The target was a glucosamine 6-phosphate N-acetyltransferase-like protein from Aristolochia californica, possibly a single domain of it.

Target sequence: MEKEHTETRSTAEESYPIRLLQLSDKDKGFVDLLKQLTLCDSISDVDLAARFEDISAHGDDHIICVIEENHSQKIIAFGILFIEKKIIRNCGKVGRIEDIVVDFSIRGKHLEQKIIRFLSEHAKSVGCYKIIPDDDDEMNKEFYEKCGFKEKGVVMELYFD

The site on the target comprised a helix end and loop (K35 to D41), a strand and flanking loops (D99 to H110), and neighbouring residues including E112, D136 to K146, Y159 and D161. The starting binder was a 63-residue minibinder with two helices.

Starting sequence: SERLKKIIKRLKRVLKEIKERMEEIEKKGGPEDEEDREYYKFLQRSYRRVQRNLREAEEELAQ

Modelled complex:
Amino acid sequence: MEKEHTETRSTAEESYPIRLLQLSDKDKGFVDLLKQLTLCDSISDVDLAARFEDISAHGDDHIICVIEENHSQKIIAFGILFIEKKIIRNCGKVGRIEDIVVDFSIRGKHLEQKIIRFLSEHAKSVGCYKIIPDDDDEMNKEFYEKCGFKEKGVVMELYFD
Amino acid sequence: SERLKKIIKRLKRVLKEIKERMEEIEKKGGPEDEEDREYYKFLQRSYRRVQRNLREAEEELAQ
């Protein structure tokens, strides 16, 4: 008799639910996660609340999704998408993934792909004809190609120091 | 800037933590299955992202 290996006690979605950011997520480690992998030092409660209000005023055109780990009730991943409204392509729209951060201690859960899928579905639902990640690291090329992205160019920057 | 120095110190600590996790996989004889291989690649991508952010902060401080 073979041992059953397909039994699960919960789905990945139930263990790692994805939802929109709430201001109270500052109490669930959201800022600590920002500080792991980004150029973020600290954010005062006042500044965070003000920025959250600014983003919320844009409704579906600017969203931040988070993944809360049910067991710990901590934010362990997030993604940021904003909708660029253009004149070309008859006033078309493009989704722009500004950032994706996943706690580097979490393994085997495909959280980056989950976030990309969620943001892509949102961009599609609001009428975008494409979505673009803000990621210029060549090491990420294979990862994005597995998510269905196609390489189209290079990123250039000018700093205003 | 005091803020940039604080960020640099934190990012160096994060790099060390990511490297330690990669070394744990290496001590087991390397990634043994697809889950280990995917996690190891994810750690490598995370390491490069933090390394790049550290370099940018150091360059900004040096100006």

All structures and binding effects described here were inferred by computation, and none was observed experimentally. Each trial applied its substitutions to the running best, initially the starting design. Substitutions always refer to the binder.

Trial 1 combined E38→K and Q63→M. Carrying these, the binder was predicted to bind much like the running best. K38 rested against target H110, which the glutamate had only grazed, while M63 gave up a hydrogen bond to target D161. Binder E35 also lost its contacts with target R107 and G108. These interactions may have been minor, or the changes may have cancelled. Neither substitution was kept.

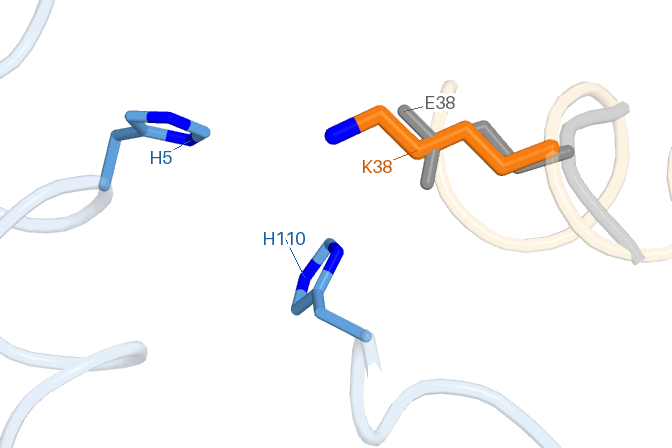
E38→K beside target H5 and H110, with the old side chain in gray, the new one in orange and target residues in blue. Dashes in these pictures mark polar contacts in a single prediction; the text counts only contacts that most of the models share.

In trial 2, predicted affinity for the I18→L, R49→K variant stayed about the same. Leucine in helix 1 met target F104 as isoleucine had. Lysine in helix 2 preserved the salt bridge to target D99 and the hydrogen bond to the I100 backbone, but lost contact with L37. Both conservative changes seemed tolerable, though neither was adopted.

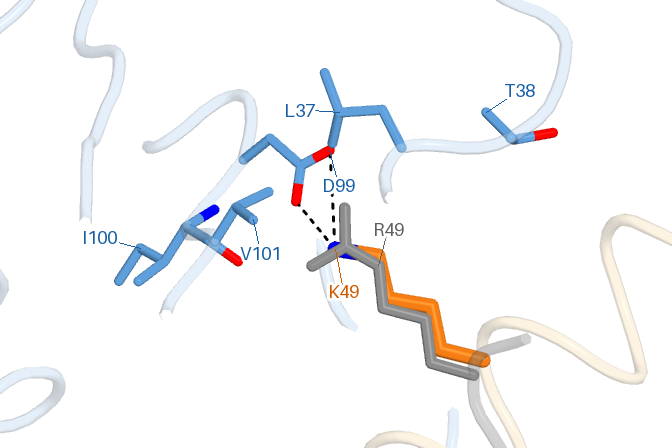
R49→K with target L37, T38, D99, I100 and V101.

In trial 3, the computed outcome of Y39→L and R52→K was a loss of binding. Binder Y39 had hydrogen-bonded to the backbone of target F104 and lain against I106 and R107, while binder R52 had paired with target D136. The variant could not be placed reliably on the target. Leucine lacks both the ring and the hydroxyl of tyrosine, making it the likelier cause, but the pair was rejected without being separated.

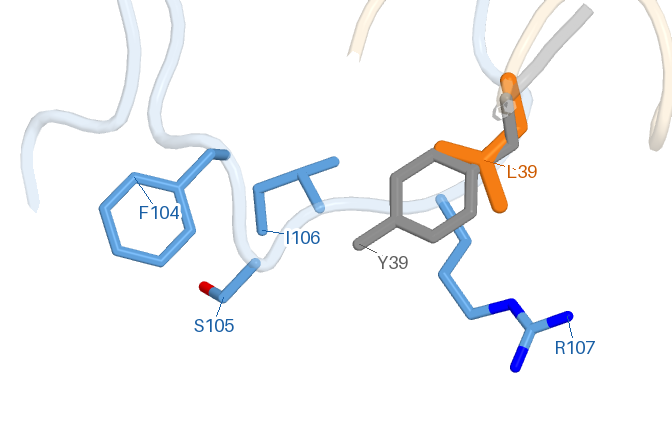
Y39→L with target F104, S105, I106 and R107.

Versus the running best, trial 4 (R10→E, E38→K and K41→E) was predicted to bind worse. Binder R10 had donated hydrogen bonds to the backbone of target K35 and C40, and binder K41 had formed a salt bridge with target E142. A carboxylate can do neither, and neither glutamate held a steady contact. The effects seen with K38 in trial 1 recurred, so the two new acidic residues were the more probable cause. The set was discarded.

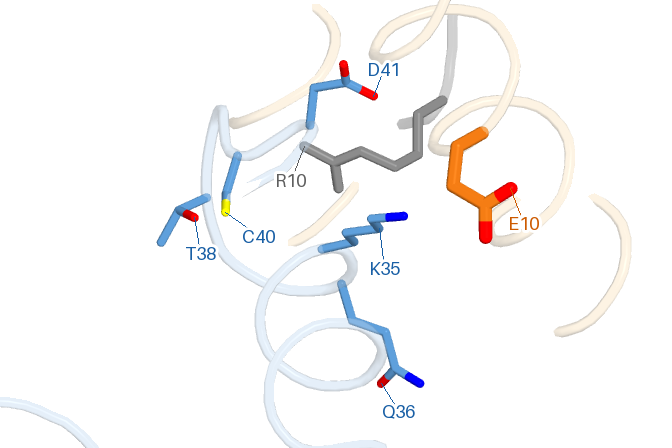
R10→E with target K35, Q36, T38, C40 and D41.

With E35→Q and F42→S swapped in for trial 5, the design ended up a weaker predicted binder. Binder F42 had nestled against target V102, F104 and E112, and binder E35 had paired with target R107. No dependable pose emerged, and the variant was dropped. Because that salt bridge had vanished without evident cost in trial 1, replacing a large hydrophobic ring with a small polar group probably mattered more.

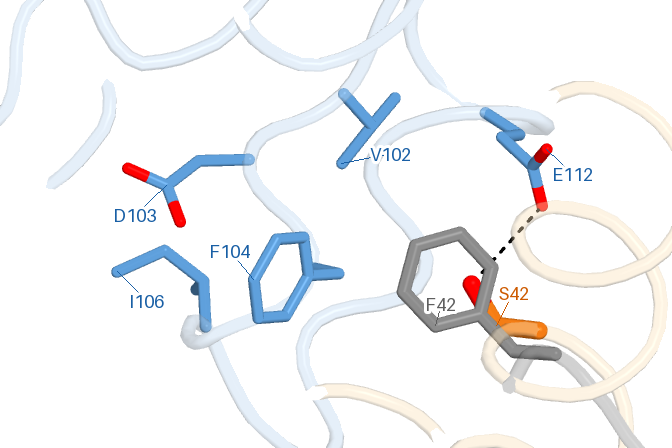
F42→S with target V102, D103, F104, I106 and E112.

Carrying Y39→F and R45→Y in trial 6, the binder was expected to bind worse than the running best. Phenylalanine removed the hydroxyl at position 39. Tyrosine removed the charge of R45, which had paired with target E112 while lying along M139, N140 and F143. The binding mode was again uncertain, so either loss could have been responsible, and both original residues stayed.

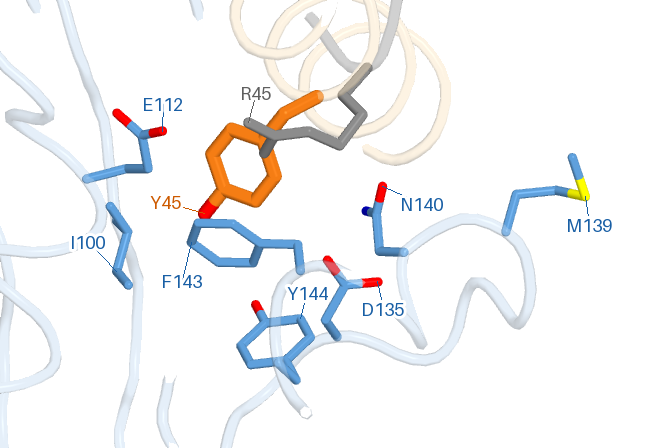
R45→Y with target E112, M139, N140, F143 and nearby residues.

In trial 7, predicted affinity for the K6→R, E56→I variant went up. In helix 1, arginine formed a salt bridge with target D41, which lysine had scarcely reached. In helix 2, isoleucine traded a hydrogen bond to target Y159 for hydrophobic contact with L39. Longer cationic reach and better cover of a leucine were both plausible contributors to this adjacent pair of target residues. The variant became the running best.

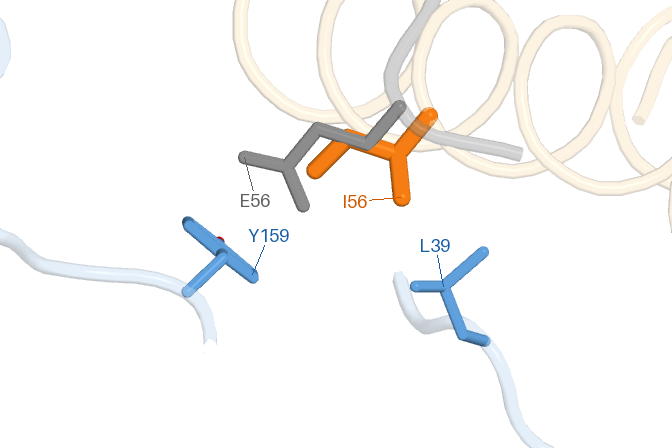
E56→I with target L39 and Y159.

In trial 8, the modelled effect of L43→Y and R52→K on target engagement was a loss. Y43 gained contact with target F104 and a hydrogen bond to R107, and K52 retained the salt bridge to target D136. Only the contact between binder V14 and target Q36 disappeared, so the contacts did not readily explain the result. The pair was not kept.

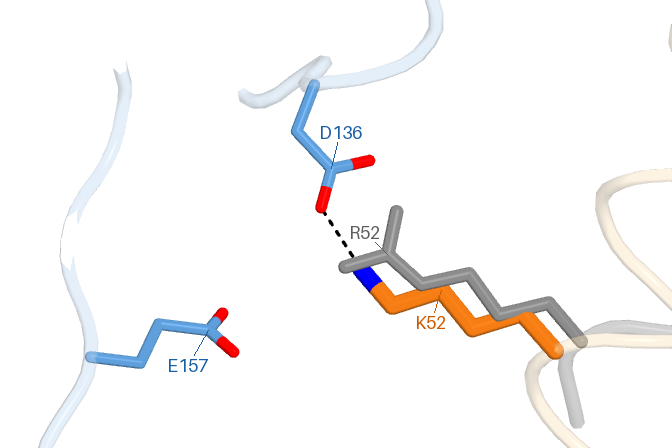
R52→K with target D136 and E157.

Versus the running best, trial 9 (L11→I and E35→D) was computed to bind about equally well. L11 had brushed target K35, Q36, T38 and L39, whereas isoleucine brushed only L39. The shorter acid at position 35 loosened its contact with target G108, and a few contacts shifted elsewhere. Neither original side chain had been strongly engaged, which may explain the tolerance. The running best was unchanged.

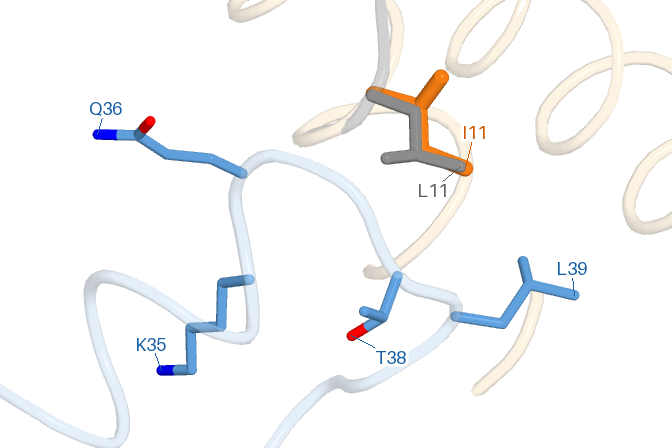
L11→I with target K35, Q36, T38 and L39.

Swapping in I25→L and A57→E in trial 10 left a weaker predicted binder. Position 25 remained at the fringe of target R107. E57 pressed against target L39, while binder I7 and I56 both lost contact with that residue. A charged side chain appeared to have displaced better-suited hydrophobic partners, and the variant was set aside.

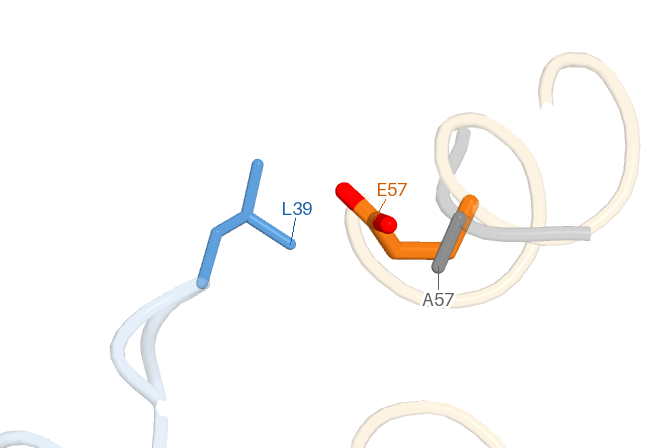
A57→E beside target L39.

Carrying E38→G and N53→R in trial 11, the binder was predicted to bind worse than the running best. Glycine removed the hydrogen bond that E38 now made to target H110, and may have destabilized helix 2. R53 kept the asparagine's bond to the target L37 backbone and spread across L37, T38 and L39, but binder R10 lost its bond to the target T38 backbone, possibly through crowding. Neither change was retained.

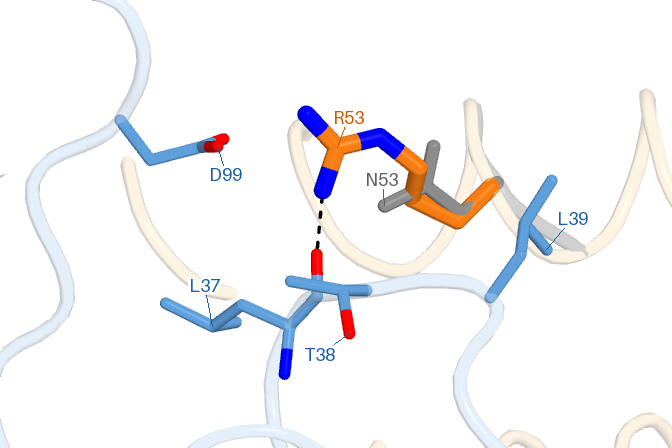
N53→R with target L37, T38, L39 and D99.

In trial 12, expected affinity for the L11→F, V14→N variant rose. The phenylalanine lay against target L37, T38 and L39, a stretch that leucine had hardly engaged. The asparagine added a hydrogen bond to the target Q36 backbone while maintaining contact with F104. Fuller packing and the new polar bond together apparently outweighed the lost contacts of binder I7 with target L39 and binder R21 with target F104. Both substitutions entered the running best.

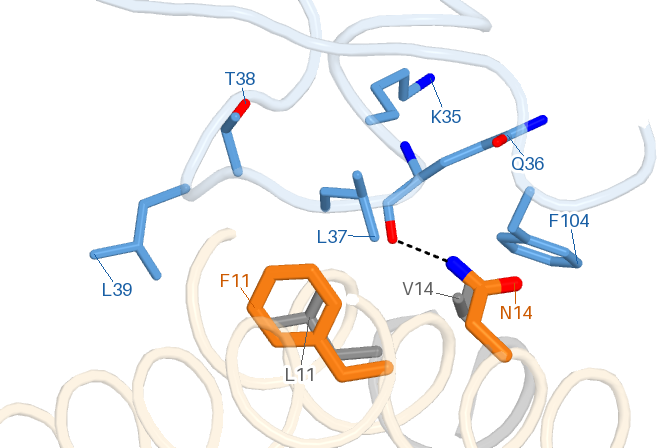
L11→F and V14→N with target K35 to L39 and F104.

In trial 13, the computed result of R10→Q, K41→E and R52→N was a loss of binding. Binder R10 had bonded to the backbone of target K35, T38 and C40 and paired with D41, whereas glutamine merely skimmed K35. Positions 41 and 52 lost their salt bridges to target E142, D136 and D137. As in trial 4, removing positive charge seemed ill suited to this acidic site, although no single substitution could be blamed. All three were rejected.

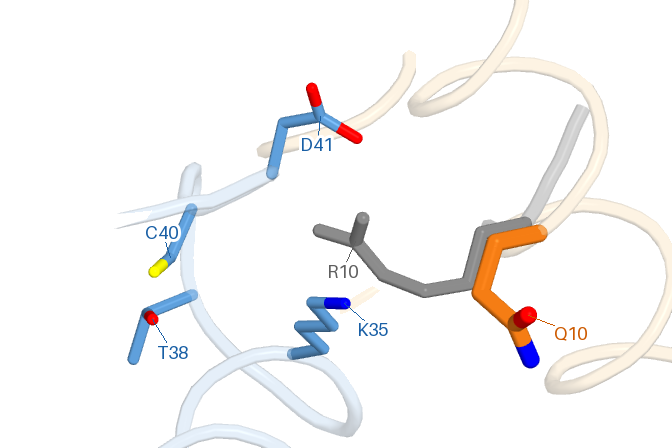
R10→Q with target K35, T38, C40 and D41.

Versus the running best, trial 14 (R3→S and E35→D) was predicted to bind about as well. Serine stayed in contact with target D41 and hydrogen-bonded to it, although binder R10 lost its salt bridge there. D35 no longer paired with target R107, again suggesting that this interaction was dispensable. The changes were not carried forward.

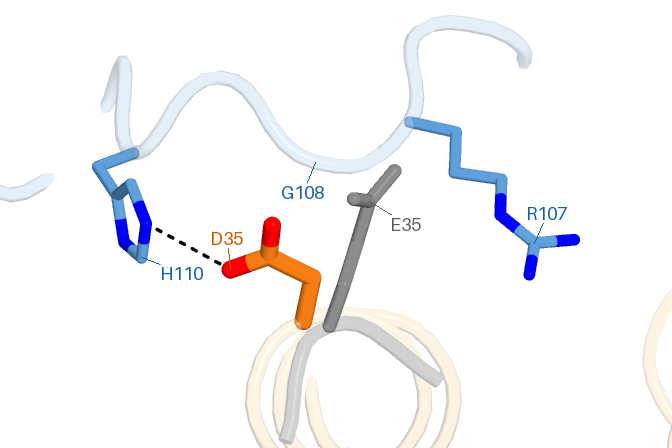
E35→D with target R107, G108 and H110.

With I7→K, N14→K and R21→T in trial 15, the design became a far weaker predicted binder. K7 gained a salt bridge to target D41 and a hydrogen bond to the L39 backbone, but binder R6 lost its own bridge to target D41, and binder F11 lost contact with target L37 and L39. K14 forfeited the bond to the target Q36 backbone, and T21 no longer reached target S105. The new lysine contacts thus seemed to come at the expense of those gained in trials 7 and 12. The variant was discarded.

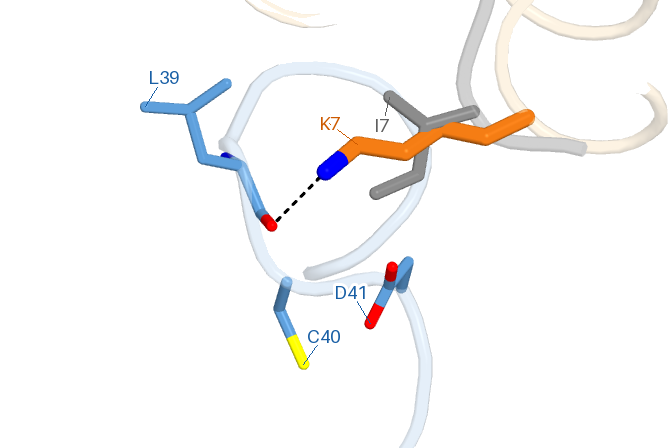
I7→K with target L39, C40 and D41.

Carrying E17→K, E32→D and E38→D in trial 16, the binder was predicted to bind better than the running best. K17 leaned on target F104 as the glutamate had, loop position 32 stayed clear of the target, and D38 lost the hydrogen bond to target H110. Binder R48 and R49 also lost interactions with target D137 and D99, respectively. The contacts did not explain the gain, although a more positive net charge may have suited the acidic site. All three substitutions were kept.

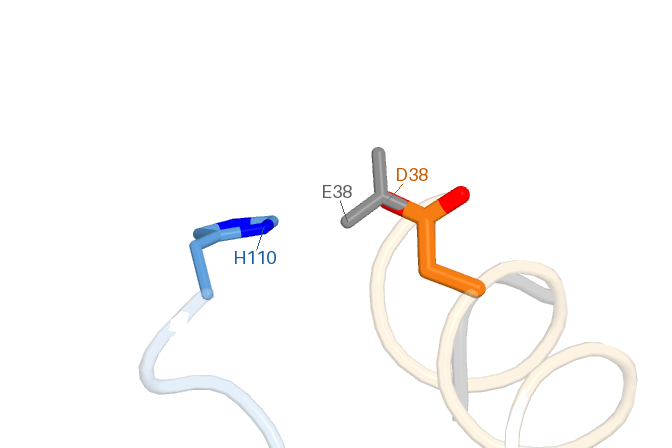
E38→D beside target H110.

This variant was the best overall, with a confidently modelled interface and far better predicted binding than the starting design. It carried K6→R, L11→F, V14→N, E17→K, E32→D, E38→D and E56→I.

Final sequence: SERLKRIIKRFKRNLKKIKERMEEIEKKGGPDDEEDRDYYKFLQRSYRRVQRNLRIAEEELAQ

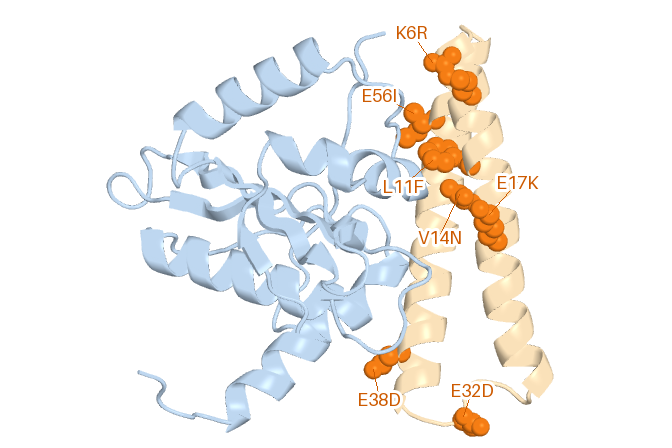
The final complex, with the target in pale blue, the binder in pale orange and side chains that differ from the start as orange spheres.

The predictions favored hydrophobic binder residues around target L37 to L39, notably F11 and I56, alongside hydrogen-bond donors to the target's K35 to C40 backbone (binder R10, N14 and N53). Around target V102 to R107, they favored retaining the aromatic binder residues Y39 and F42. The target's acids were best matched by cations: binder R6 and R10 at D41, K41 at E142, R45 at E112, and R48 and R52 at D137 and D136. Binder positions 3, 18, 35, 49 and 63 tolerated the changes tried.

The predictions argued against stripping those cations or aromatic residues, and against placing additional long, charged side chains around target L39, where new contacts coincided with the loss of established ones. Because substitutions were always made in groups, these preferences remained inferences about individual positions.